The target was a BlaI/MecI/CopY family transcriptional regulator from unclassified bacteria.

Target sequence: MGNFMDISKAEQEVMEKLWDQEDSIKQAQLLALFEADGKEWKRQTLNTFLSRLEEKGLVERKNRMVKAVYTREEYNYRQMKAAIDHMYEGRLSKFMAAFVKKNTINESEAKEVIRILEDS

Starting binder sequence: PSEFVLVVILLMALYALVARAGGFEELLEDIRRDLRELYRQDPDQFAEATLMISQELRRDDESIFRMLREMGQSEEDARDIIRRAREIEARQ

Predicted starting complex, target first:
């Protein structure tokens, strides 16, 4: 599975547009949305981005309809997990240790974090 | 609080947030595994984190036991964590 660093800025813009849709949309309709946003993309240009995203497993195309495979939230989780797996041997505790080392957390902030547990 | 204690607290808070959101069982199990490993690495500091949670939220031992069991500790380890936490509290 790819991470945030594996997709281009243009591919990210396509994913953002697909995540804004409630359901799959036609590729022609998707192109029209980008044209409305001021992009001067040709049909083939969008098709290239969609093919790359499809190869990466992030987009499905069926009967000229296009949709994101994952919700925005699922994608963000998978990208974070892949980064942790790559840099921290799959251990969330190691990632958090590095975060804590770089970002001072005082006692008041620690108590606020503890309060998250109050509703569980 | 030490970096270790903060990591334990952060992982427990993350667990609670993910559990409320629902649908992320693999992530919950990953967090449970990491919490078990942290307990193994330093049981006293794990218990210190647990004591801080107990004191801030004013939770009794039964409530803390249930939380620890939900977050992946065995019955034996959850009881050991609580015992250590009360020993730390008694020395304060």

All structures and outcomes below were computed, and every statement about binding is a prediction rather than a measurement.

## Candidate 1

The swap L6V ranked level with its parent, the starting design, and was not kept. In the binder's first helix, valine packed on target Val100 and Ile105 just as leucine had, suggesting that either aliphatic side chain could cover this patch.

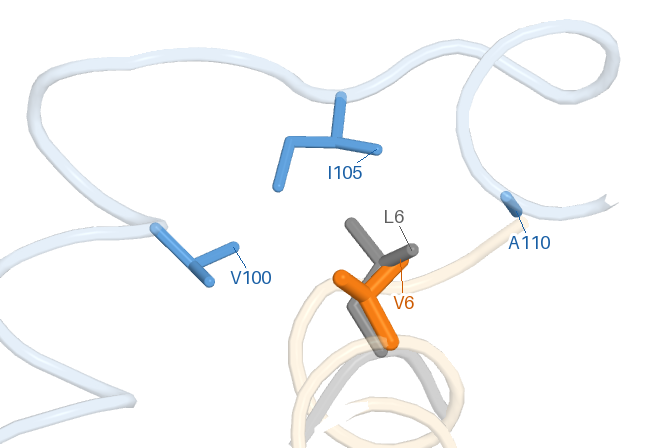
L6V beside target Val100, Ile105 and Ala110, with the old side chain gray, the new one orange and target residues blue. These views use one predicted model apiece and draw its polar contacts as dashes; the text counts only contacts that most of the models share.

## Candidate 2

Together, L27W, E37R and M71F had a neutral predicted effect, so the parent stayed. In the binder's second helix, Trp27 extended leucine's contact with target Tyr77 to Met80 and Leu92, while Arg37 packed against the like-charged target Arg91. Binder position 71 only grazed target Leu117 with either residue. The added packing brought no net gain.

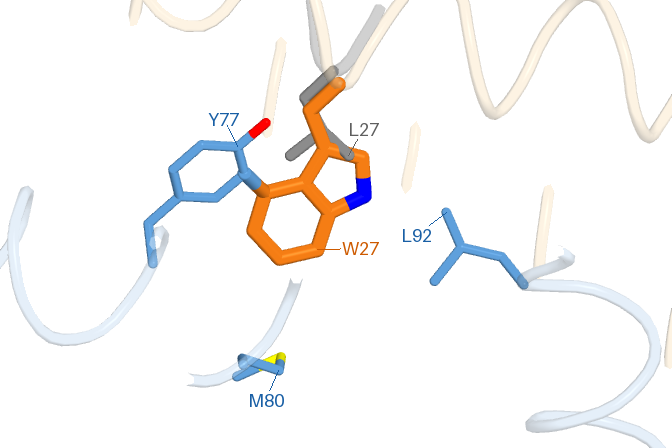
L27W with target Tyr77, Met80 and Leu92.

## Candidate 3

With L14F, L17Q and L27W, the design ranked better and became the parent. In the first helix, Leu14 had reached only target Met96, whereas Phe14 also reached Met80 and Leu92. Trp27 lay against target Tyr77, Met80 and Lys81, and Gln17 preserved the contact with target Ile116. The aromatic rings plausibly filled this largely hydrophobic surface more fully, although no swap was isolated and L27W had also been part of a neutral set.

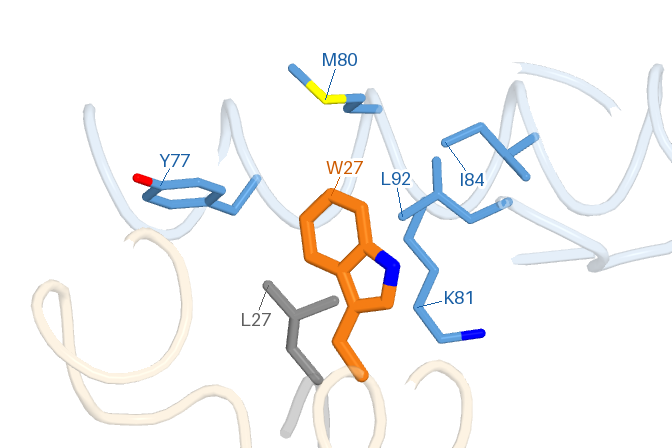
L27W among target Tyr77, Met80, Lys81, Ile84 and Leu92.

## Candidate 4

The combination of F14L, F24N and D34E underperformed in silico and was dropped. Leu14 gave up target Met80 and Leu92, and Asn24, in a binder loop, kept target Tyr77 but lost Glu74. In the second helix, Glu34 retained the salt bridge to target Arg91 but not aspartate's hydrogen bonds to the backbone of Leu92 and Ser93, bonding to Ser93 in another way. Lost packing or the longer acid's altered geometry could have been responsible.

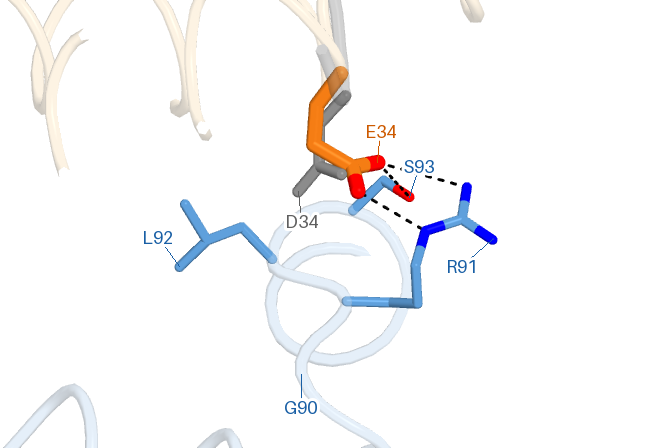
D34E next to target Gly90, Arg91, Leu92 and Ser93.

## Candidate 5

The predicted effect of F14L, Q17L and W27F was negative, and the parent was retained. Leu14 again touched only target Met96, and Leu17 stayed on target Ile116. Phe27 held target Tyr77 and Met80 but exchanged Lys81 for Leu92. Smaller side chains at binder positions 14 and 27 may have left this surface underfilled.

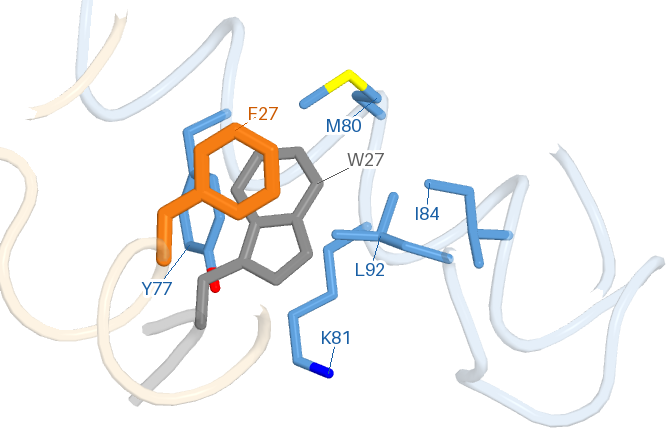
W27F among target Tyr77, Met80, Lys81, Ile84 and Leu92.

## Candidate 6

A candidate carrying M12L, W27M and R59K ranked worse and was set aside. Met27 reached the same target residues as tryptophan, though without a broad, rigid ring. Leu12 in the first helix largely withdrew from target Leu117, and Lys59, in a loop, lost arginine's hydrogen bond to that residue's backbone. The cost could not be assigned to any single change.

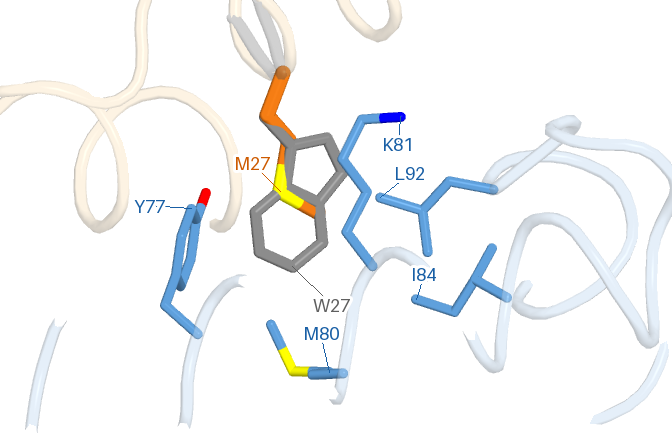
W27M with target Tyr77, Met80, Lys81, Ile84 and Leu92.

## Candidate 7

A21K, D34W and R59M ranked far worse and were discarded. No reliable complex was predicted, so only the parent's contacts offered clues. There, binder Ala21 was peripheral, Arg59 bonded to the backbone of target Leu117, and Asp34 engaged target Arg91, Leu92 and Ser93. A bulky, uncharged tryptophan could not reproduce the aspartate's polar interactions, a likely contributor.

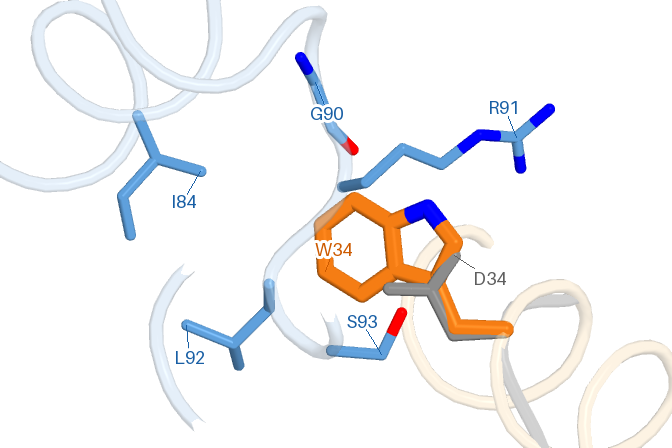
D34W laid onto the parent's pose, near target Ile84, Gly90, Arg91, Leu92 and Ser93.

## Candidate 8

E3L, M52F and E56P had a strongly negative predicted effect and were not adopted. The binder's placement became uncertain. In the parent, Glu3 had rested on target Val100, while Met52 and Glu56 in the third helix had packed on target Ile114. Proline removed the acid that paired Glu56 with target Arg115 and may also have distorted the helix.

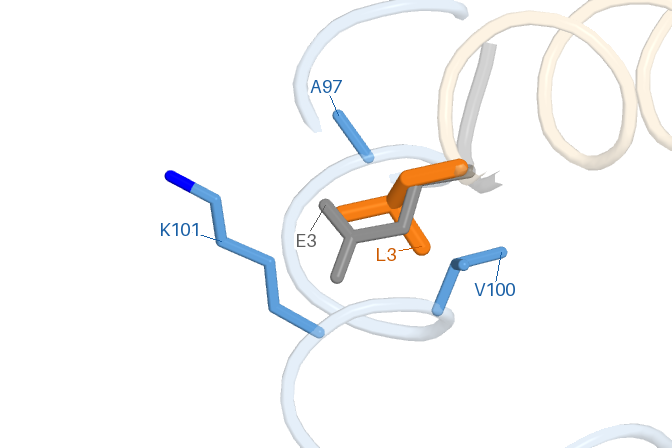
E3L superimposed on the parent's pose, beside target Ala97, Val100 and Lys101.

## Candidate 9

Combining M12I, F14L and E56A produced a design that underperformed heavily in silico, leaving the parent in place. It had no dependable bound structure. The swaps altered the contact with target Leu117, removed the ring facing target Met80 and Leu92, and eliminated the acid paired with target Arg115. Weakening several regions at once may explain the size of the drop.

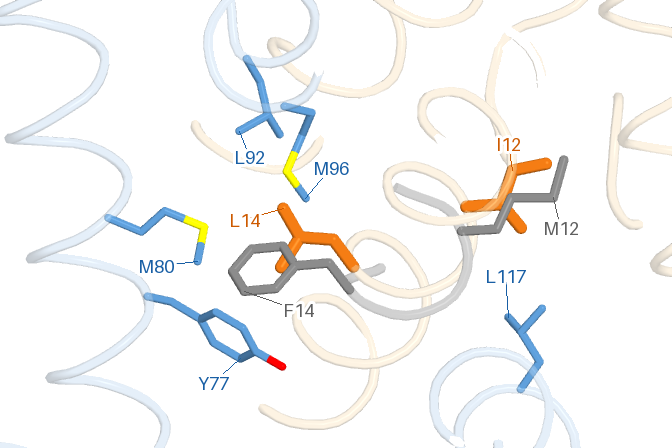
F14L and M12I with target Tyr77, Met80, Leu92, Met96 and Leu117.

## Candidate 10

The set E3T, A13V and F24N ranked worse and was rejected. Thr3 still touched target Val100. In the first helix, Val13 added target Val113 and Leu117 to alanine's contact with Ile116, but binder Ile9 and Leu10 both lost Val113, perhaps through crowding. Asn24 also abandoned the packing that phenylalanine had made on target Glu74 and Tyr77.

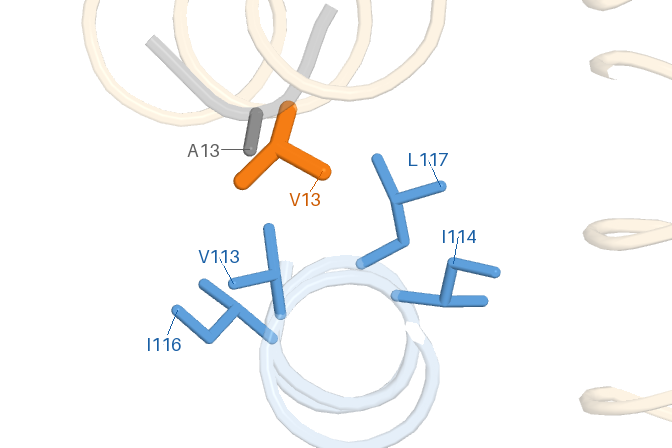
A13V against target Val113, Ile114, Ile116 and Leu117.

## Candidate 11

P1A, I9L and R59Y left the ranking essentially unchanged and were not carried forward. Ala1 lost proline's contact with target Glu107, and Leu9 kept target Ile114 but not Val113. Tyr59 merely brushed target Leu117 and Glu118, without arginine's hydrogen bond. These contacts therefore appeared dispensable, at least in this combination.

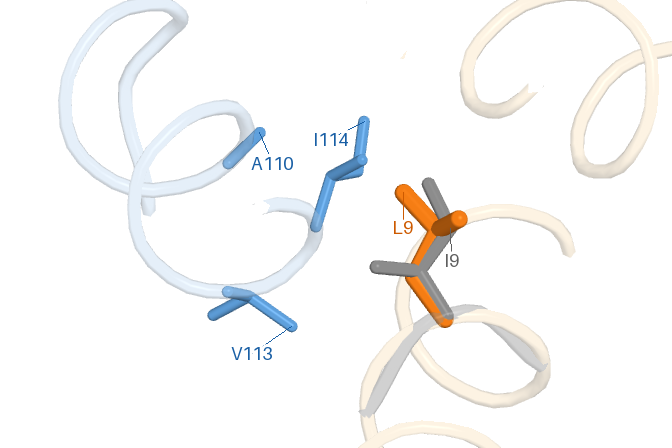
I9L near target Ala110, Val113 and Ile114.

## Candidate 12

With I9M, W27Y and I53M, the predicted effect was sharply negative, and the parent stood. No convincing binding mode emerged. Binder Ile9 and Ile53 had packed on the target's Val113, Ile114 and Leu117 patch, and Trp27 on target Tyr77, Met80 and Lys81. Flexible methionines and a smaller ring may have fitted less well, but the old contacts did not establish a cause.

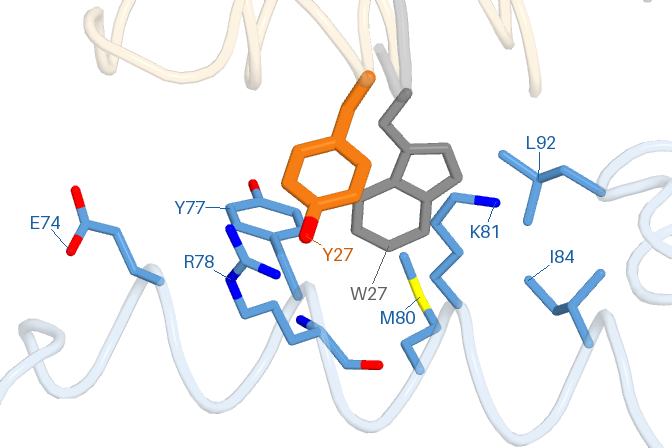
W27Y amid target Glu74, Tyr77, Arg78, Met80, Lys81, Ile84 and Leu92.

## Candidate 13

The single swap L11A outperformed the parent in silico and replaced it. Leu11 in the first helix had packed on target Leu92 and Ser93, whereas alanine hardly reached Leu92. Binder Leu38 regained contact with target Ser93. The gain belonged to this swap alone, and one reading is that the smaller residue let neighboring side chains settle against the target.

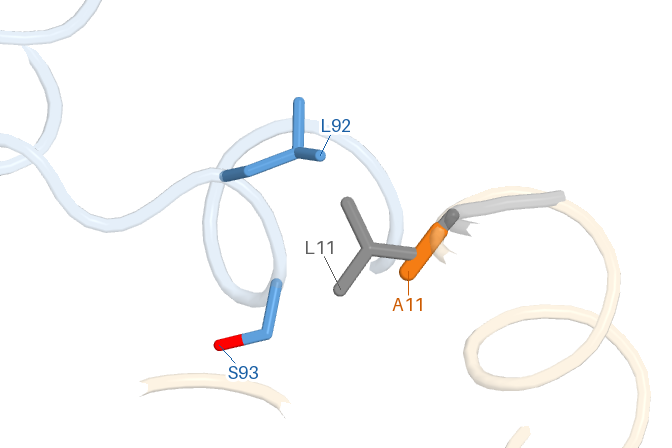
L11A facing target Leu92 and Ser93.

## Candidate 14

Introducing W27A, D34E and E56W made the design rank far worse, and none was retained. The complex could not be modelled with confidence. These swaps removed the ring on target Tyr77, lengthened the acid bonded to the backbone of target Leu92 and Ser93, and abolished the salt bridge to target Arg115. Any of these could have contributed.

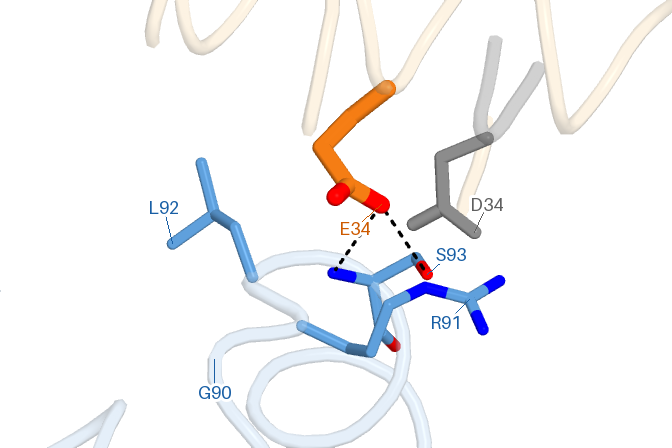
D34E alongside target Gly90, Arg91, Leu92 and Ser93.

## Candidate 15

P1R, R20E and F24V underperformed in silico and were abandoned. Salt bridges formed between Arg1 and target Glu107 and between binder Glu26 and target Arg78. However, Glu20 in the first helix lost arginine's hydrogen bond to the backbone of target Ile116, and Val24 only skimmed target Tyr77. The result matched the earlier declines that accompanied removal of Phe24.

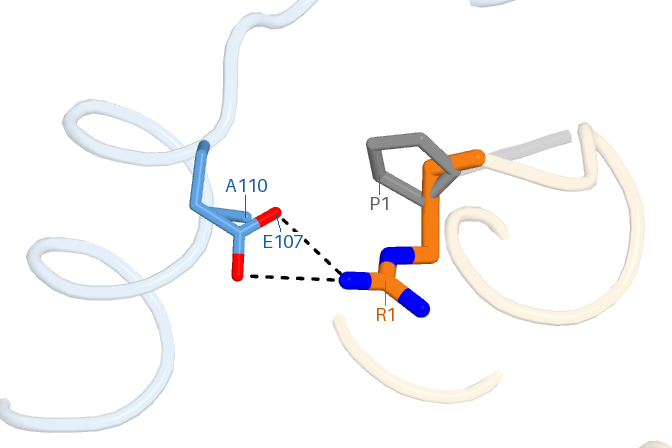
P1R near target Glu107 and Ala110.

## Candidate 16

For V7F, L57W and R59Q, the predicted effect was strongly negative, so the parent was unchanged. No trustworthy pose was obtained. Val7 in the first helix had sat against target Met96, Ala97 and Val100, and Leu57 in the third against target Ile114, Arg115, Leu117 and Glu118. Large rings may have overfilled these sites, while Arg59's bond to target Leu117 had already appeared expendable.

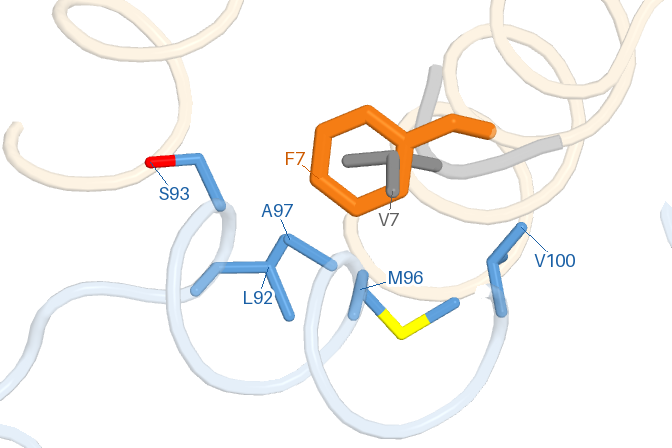
V7F among target Leu92, Ser93, Met96, Ala97 and Val100.

## Candidate 17

R20E, D30E and E37R together ranked better, giving a new parent. In the second helix, Asp30 had scarcely reached target Lys81, whereas the longer Glu30 formed a salt bridge with it, despite approaching the like-charged target Asp85. Glu20 made no stable contact, and Arg37 packed on target Arg91. The salt bridge was a plausible source of the gain, since the other swaps had appeared in worse or neutral sets, but D30E was not tested alone.

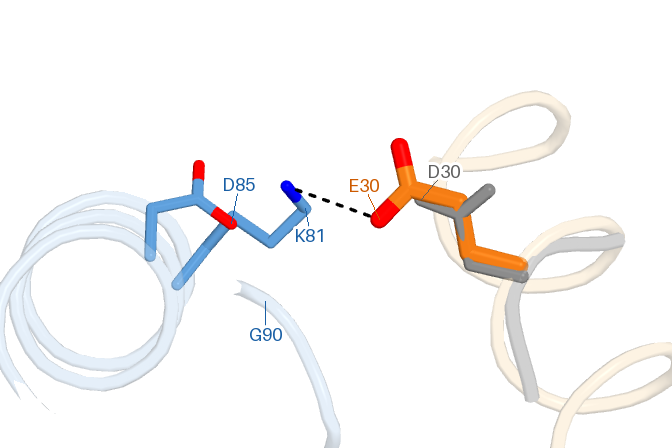
D30E with target Lys81, Asp85 and Gly90.

## Candidate 18

E30R, Q41D and R59K underperformed by a wide margin in silico and were discarded. The prediction gave no credible complex. Binder Gln41 had lacked a stable contact, and Arg59 had bonded to the backbone of target Leu117. Arginine at binder position 30 replaced the acid paired with target Lys81 with a like charge, which may have introduced repulsion.

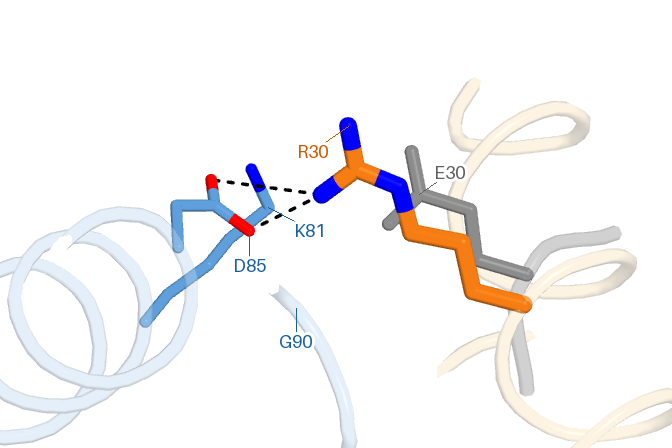
E30R beside target Lys81, Asp85 and Gly90.

## Final design and target preferences

Candidate 17 was the best overall, carrying L11A, L14F, L17Q, R20E, L27W, D30E and E37R. It ranked far better than the starting design, and its interface was predicted with confidence.

Final binder sequence: PSEFVLVVILAMAFYAQVAEAGGFEEWLEEIRRDLRRLYRQDPDQFAEATLMISQELRRDDESIFRMLREMGQSEEDARDIIRRAREIEARQ

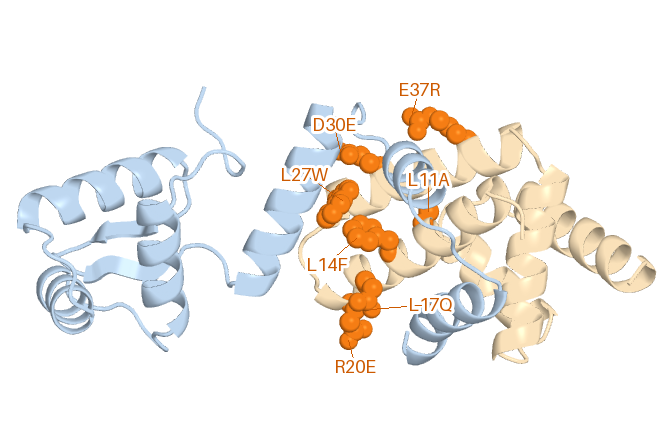
The final complex, with the target pale blue, the binder pale orange and side chains that differ from the start shown as orange spheres.

The predictions favored aromatic binder residues, Phe14, Phe24 and Trp27, over the target surface formed by Tyr77, Met80, Leu92 and Met96. Aliphatic residues at binder positions 6, 7, 9, 10, 53 and 57 covered the stretch from target Met96 to Leu117. Alanine was preferred to leucine at binder position 11, the only gain traced to a single swap.

They also favored acids opposite the target's basic residues: binder Glu30 at Lys81, Glu56 at Arg115, and the short Asp34 at Arg91 and the adjoining backbone. Binder positions 1 and 59 and the conservative swap at 6 appeared more forgiving.

The predictions disfavored replacing the three aromatics or the three acids, enlarging binder positions 7, 13 or 57, and placing proline in the third helix. These cautions came from combined swaps, so the contribution of each position remained an inference.